# Mutating a minibinder against UPF0301 protein AUJ55_03205

The target is UPF0301 protein AUJ55_03205 from Pseudomonadota.

Target sequence: MTSTQAAFLSLSGRMLIAMPALEDPNFHKAVVLICEHTPEGALGLIVNRPVATYTVGQALAQMGIDCHNPAVAARFIYWGGPVQGEVGSVLHRPLGQWHTTLAVETTNTGMTVSRDILEAITQGEGPRDFMLMTGYAGWGEGQLEEEIKENTWIVAPFASEVLFDQRPELRWEAALDSMGIDREYEGHA

Starting binder sequence: RRPETPAEARERRRLARIFRAFLERMAAASGREGPELIVFPRDPDGRRVLQVVLFTAEELDAFLERP

All structures and binding outcomes here are computed, and none has been checked by experiment.

## R25L + F63I

R25L + F63I is predicted to diminish binding greatly, and the mutant cannot be placed reliably on the target. In the starting binder, R25 on the first helix forms a salt bridge with target E36, and F63 on the second helix rests against target E86 and V87. Leucine removes the charge and isoleucine the flat ring, so either could be responsible.

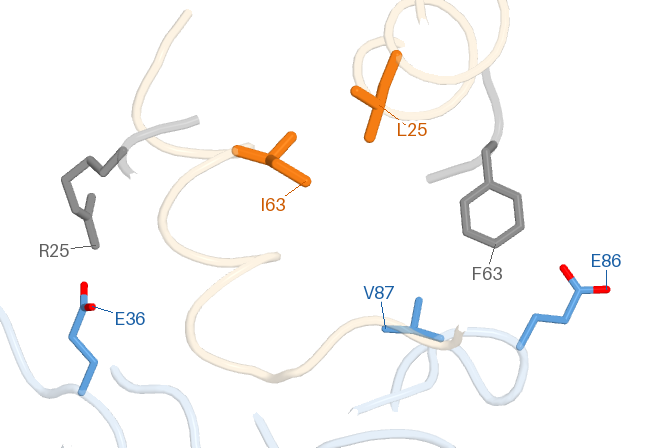
F63I and R25L overlaid on the earlier pose near target E36, E86 and V87, with old side chains gray, new ones orange and target residues blue. Dashes in these pictures mark polar contacts in a single prediction; the discussion ignores those that don't recur across predictions.

## F19S + E36L

With F19S + E36L, computed binding goes down sharply and no dependable pose emerges. Binder F19, on the first helix, normally fills a hydrophobic patch of target L43, V87 and Y136, which serine is probably too small to cover. Binder E36, on the first strand, pairs with target R115 through a salt bridge and a hydrogen bond to its backbone. Leucine's side chain can form neither.

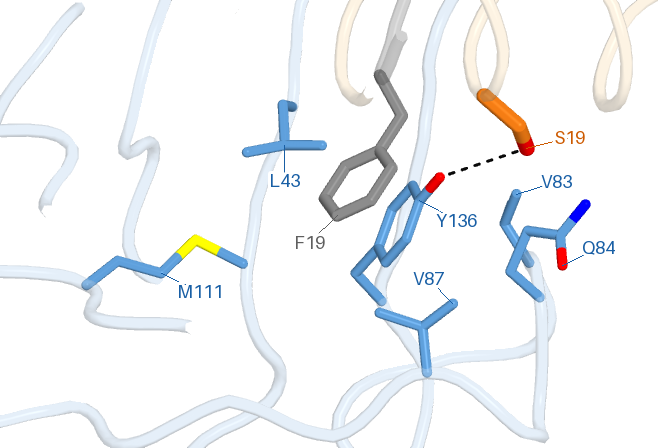
F19S beside target L43, V87 and Y136.

## R32T + V52Q

The calculation strongly disfavors R32T + V52Q, leaving the binding mode unresolved. Binder loop residue R32 hydrogen-bonds to target H99, a reach threonine may lack. Glutamine also puts a longer, polar group where V52, on the binder's second strand, lies against target R115. The starting design remains the best design so far.

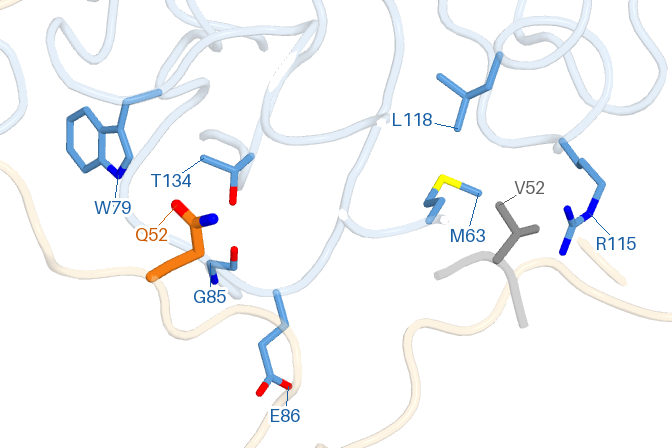
V52Q superimposed on the earlier pose, near target M63, R115 and L118.

## P3E + A21M + F22Y + V49A

For P3E + A21M + F22Y + V49A, predicted binding is stronger. On the binder's first helix, F22 lay against target L102. Y22 instead meets target E36, T38, A42 and L43 and hydrogen-bonds to T38 and the G41 backbone, suggesting that a hydroxyl suits this partly polar site.

Binder M21 reaches target E40, where alanine had no lasting contact, and binder R25 switches its salt bridge from target E36 to E40. In the binder's loops, A49 gains a backbone hydrogen bond to target Q62, which valine only grazed, while position 3 stays clear of the interface. No single mutation can be credited, and all four are carried forward.

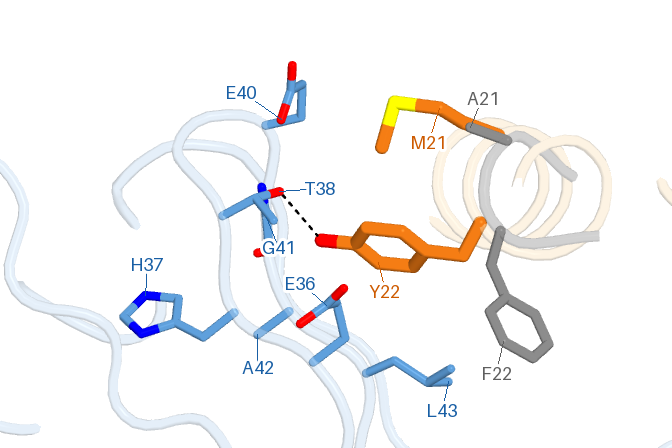
F22Y and A21M with target E36, T38, E40, G41 and L43.

## F19Y + M26N + A27M + F63K

F19Y + M26N + A27M + F63K lowers computed binding relative to the best design so far. Binder Y19 and N26 keep their predecessors' partners, though both bring polar groups to largely hydrophobic surroundings. Binder M27 sits more fully against target T100, but K63 gives up the ring's contacts with target E86 and V87. The pose shifts, separating binder F40 from target Y54 and binder L50 from target A59, so the cost may be spread across the interface.

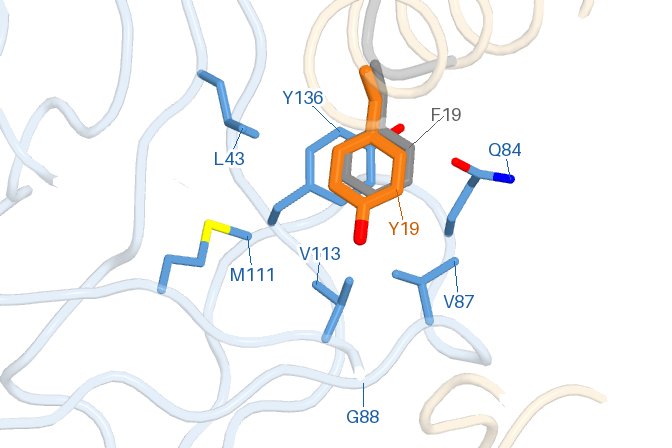
F19Y among target L43, V87 and Y136.

## F19D + F40L

Predicted binding is far weaker for F19D + F40L, and the model finds no convincing complex. Aspartate would bring a charge into the hydrophobic site of binder F19. Binder loop residue F40 spans target Y54, I77, E86, G88 and L132 through T134, a broad surface that leucine may fill poorly.

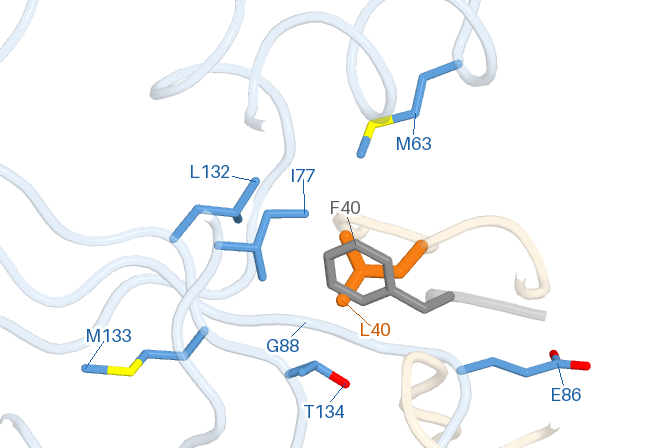
F40L near target I77, E86, L132 and T134.

## A27N + Q51R

A27N + Q51R is predicted to boost binding. Binder N27, on the first helix, only brushes target T100, as alanine did. R51, on the second strand, loses glutamine's faint contact with target M63. Elsewhere, binder M26 picks up target T100 and V113, and binder I38 picks up target S89. The mutated residues' own contacts do not explain the gain. This mutant becomes the best design so far.

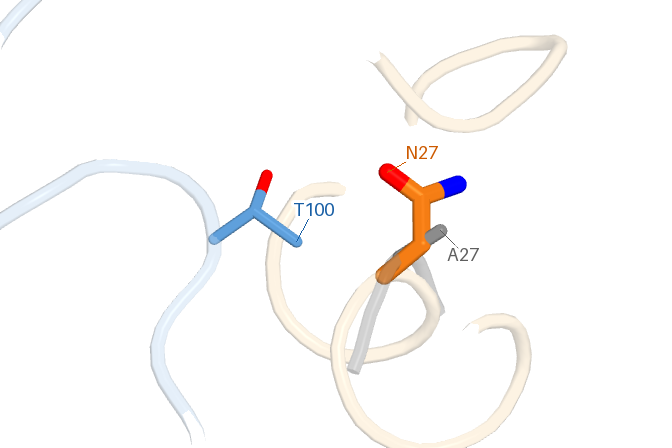
A27N next to target T100.

## E36Q + I38L + P44A + R66A

Computed binding goes down with E36Q + I38L + P44A + R66A. Binder Q36 keeps the hydrogen bond to the target R115 backbone. L38, like isoleucine, pairs its backbone with target G88 and V113 and reaches L118. Binder position 44 makes no lasting contact either way.

The clearest chemical loss is the salt bridge from binder R66 to target E86, although binder M26 also slips off target T100 and V113. Removing the charge at binder position 36 may contribute too.

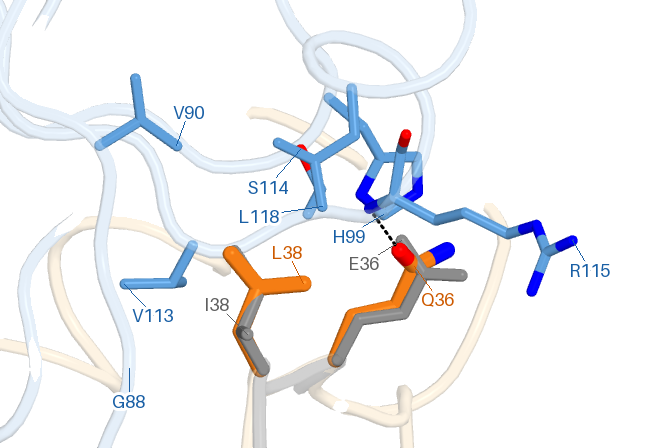
I38L and E36Q alongside target G88, V113, R115 and L118.

## R14H + Y22S + L37Q + R66H

R14H + Y22S + L37Q + R66H is heavily disfavored by the calculation, which yields no trustworthy arrangement. Binder R14 has only a glancing contact with target G140 and E141, so the other mutations are likelier causes. Serine removes the ring of binder Y22, glutamine makes the contact of binder L37 with target V87 and V113 polar, and histidine is a poor substitute in the salt bridge to target E86.

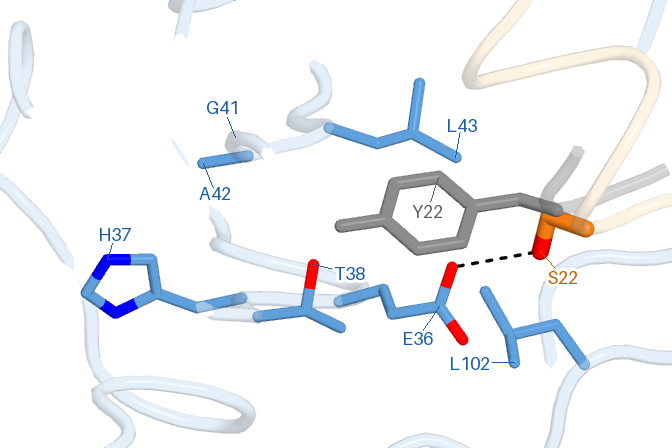
Y22S near target T38, G41 and L43.

## I18M + Y22W + L23Q + E36A

The mutant I18M + Y22W + L23Q + E36A shows a steep fall in predicted binding and has no well-defined pose. Tryptophan is bulkier than binder Y22 and lacks the hydroxyl available to target T38 and G41. Alanine strips the carboxylate from binder position 36, beside target R115. Binder I18 lies against target G140 and binder L23 skims target V113, and the effects of replacing them cannot be separated from the rest.

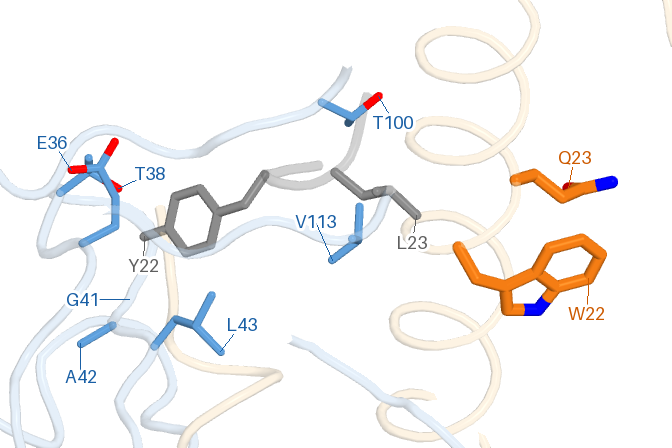
Y22W and L23Q mapped onto the earlier pose, near target T38, G41, L43 and V113.

## L23R + F40L + A49Q + L64I

L23R + F40L + A49Q + L64I is predicted to diminish binding severely, with the binder's placement left uncertain. Arginine brings charge near target V113, glutamine adds bulk beside target Q62, and isoleucine may disturb the helix end where the binder L64 backbone bonds to target Q84. F40L appears again in a large loss, which hints that the ring matters, though it is never tested alone.

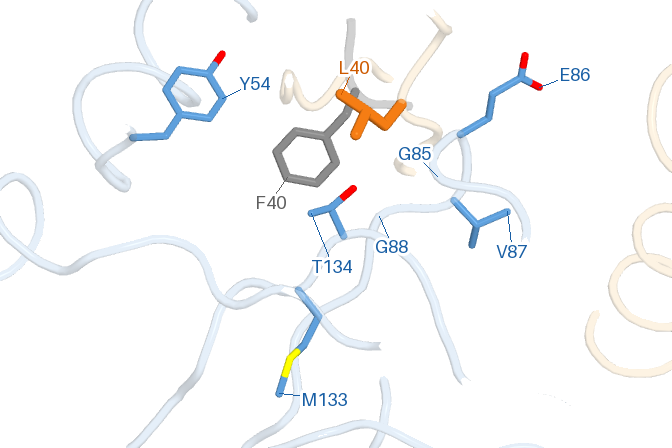
F40L with target Y54, E86 and T134.

## P35Y + L50W

With P35Y + L50W, computed binding goes up substantially. In the binder loop, L50 reached only target A59. W50 spreads over target A59, Q62, M63, I77, L132 and T134 and makes a backbone hydrogen bond to Q62. Nearby, binder V52 gains target M63, and binder R48 bonds to the target G85 backbone.

Position 35, on the binder's first strand, has no persistent target contact before or after. A large indole filling a mostly hydrophobic site is thus the likelier explanation, although replacing proline could help the strand. Both mutations join the best design so far.

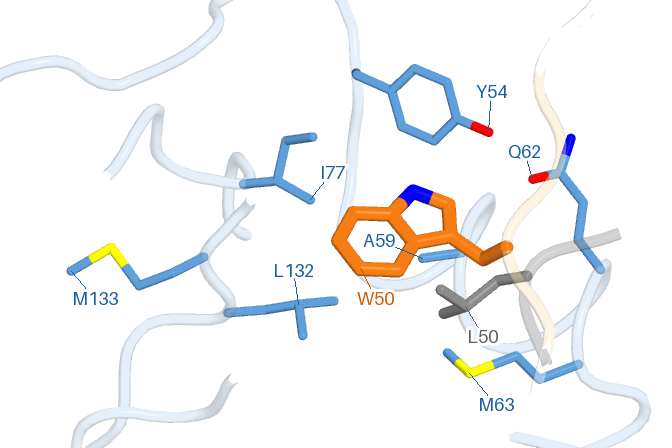
L50W among target A59, Q62, M63, I77 and L132.

## A16T + R32K + I38S + P41R

Predicted binding is much weaker with A16T + R32K + I38S + P41R. Binder S38 holds on to target G88 but loses isoleucine's contacts with V113, S114 and L118, along with the backbone pairing to V113. A hydrophobic side chain may help seat this strand. Binder K32 stays against target H99 without arginine's hydrogen bond, and binder R41, like proline, only skims target E86. A new hydrogen bond from binder T16 to target Q84 evidently does not compensate.

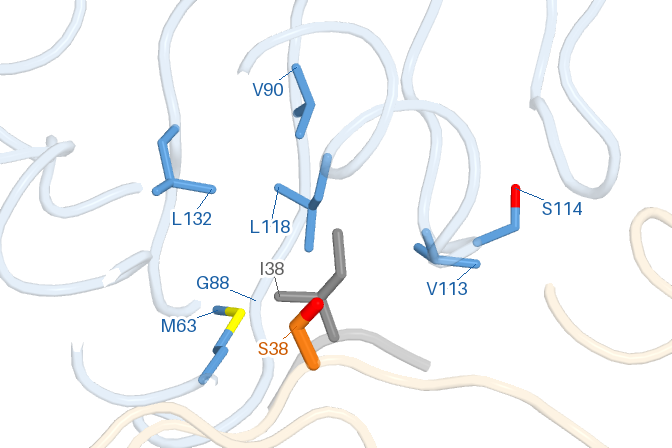
I38S beside target G88, V113, S114 and L118.

## F40K + W50N

F40K + W50N sends computed binding far down, and no credible complex is found. Binder F40 lies against target Y54 and T134, with binder W50 covering the adjoining surface around target M63, I77 and L132. Replacing both rings with charged or polar groups probably leaves this region poorly filled.

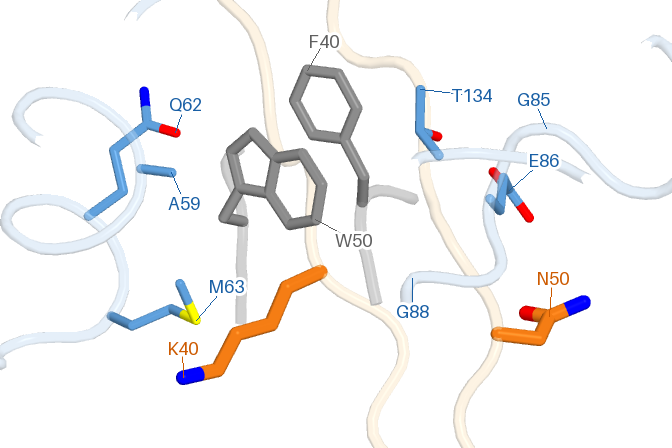
W50N and F40K placed on the earlier pose, near target Q62, M63, E86 and T134.

## Y22F + S30Q

The calculation disfavors Y22F + S30Q. Binder F22 still meets target E36 and L43 and returns to L102, but the hydrogen bonds to T38 and G41 disappear. Binder Q30 adds a bond to the backbone of target H99, which serine simply touched, while binder R32 loses its own bond to H99. The result supports a role for the tyrosine hydroxyl without isolating it.

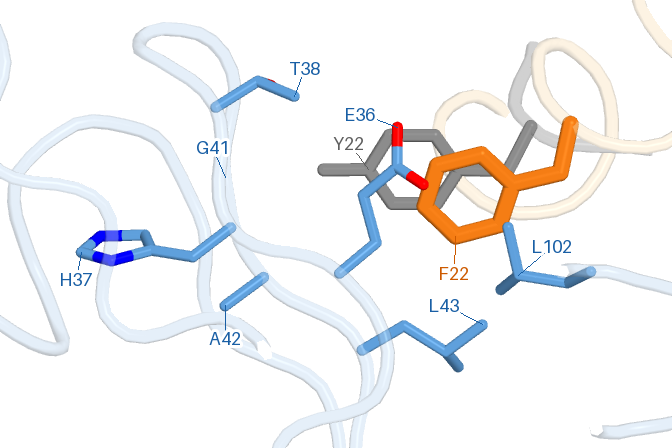
Y22F near target T38, G41, L43 and L102.

## E36D + A49M

E36D + A49M leaves predicted binding essentially unchanged. Binder D36 keeps the hydrogen bond to the target R115 backbone and adds a salt bridge to its side chain. Binder M49 contacts target Q62 more fully than alanine, while binder M26 loses target V113. The shorter acid appears tolerated, but neither mutation is carried forward.

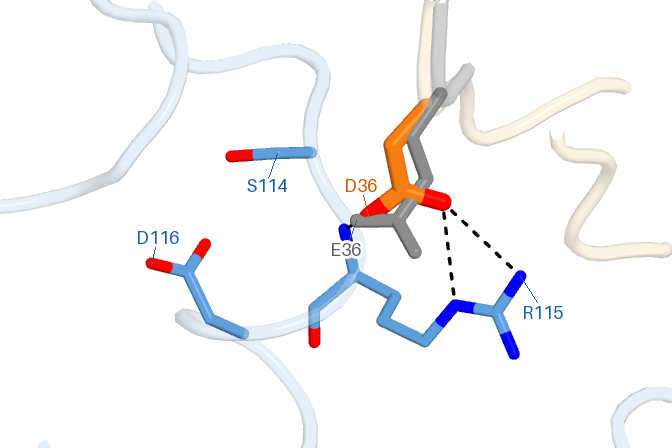
E36D with target S114, R115 and D116.

## A16R + E36S + I38V + R66M

A16R + E36S + I38V + R66M is predicted to diminish binding markedly, and the pose cannot be pinned down. Arginine may crowd target Q84 and Y136, which binder A16 just grazes. Serine removes the acid beside target R115, valine shortens the side chain facing target L118, and methionine cannot form a salt bridge with target E86. Any of these could contribute.

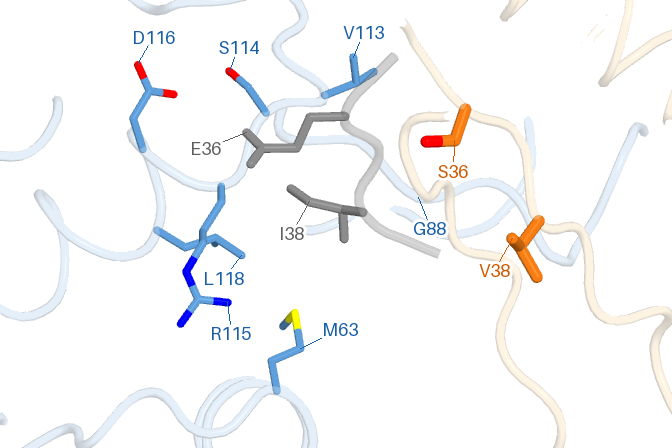
I38V and E36S overlaid on the earlier pose, near target G88, V113, R115 and L118.

## What the predictions favor

The best design overall carries P3E + A21M + F22Y + A27N + P35Y + V49A + L50W + Q51R. Its interface is modelled with confidence, and its predicted binding is far stronger than that of the starting design.

Final binder sequence: RREETPAEARERRRLARIFRMYLERMNAASGREGYELIVFPRDPDGRRAWRVVLFTAEELDAFLERP

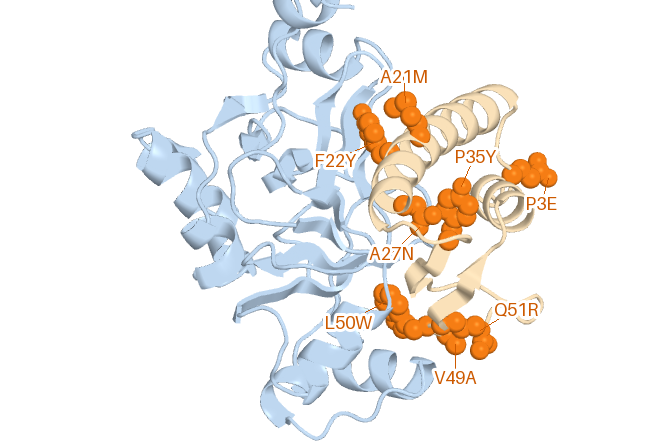
The final complex, with the target pale blue, the binder pale orange and side chains that differ from the start as orange spheres.

Because every mutant combines mutations, preferences at single positions are inferences. On the binder's first helix, the predictions favor hydrophobic L15 against target V83 and W139, F19 against target L43, V87 and Y136, and M26 against target T100 through L102 and V113. Tyrosine suits binder position 22, offering a ring to target L43 and hydrogen bonds to T38 and G41.

The binder's first strand pairs with target G88 and V113 through I38, whose side chain reaches target L118. Beyond it, the calculations favor large aromatics: binder F40 against target Y54 and T134, and binder W50 across target A59, M63, I77 and L132, with binder F63 against target E86. The preferred polar partners are an acid at binder position 36 for target R115, and arginines at binder positions 32 and 66 for target H99 and E86.

The predictions argue against shrinking the hydrophobic anchors, making them polar or charged, or giving up those polar partners. Added bulk is not a general remedy either: tryptophan accompanies a large predicted gain at binder position 50 and a large predicted loss at position 22.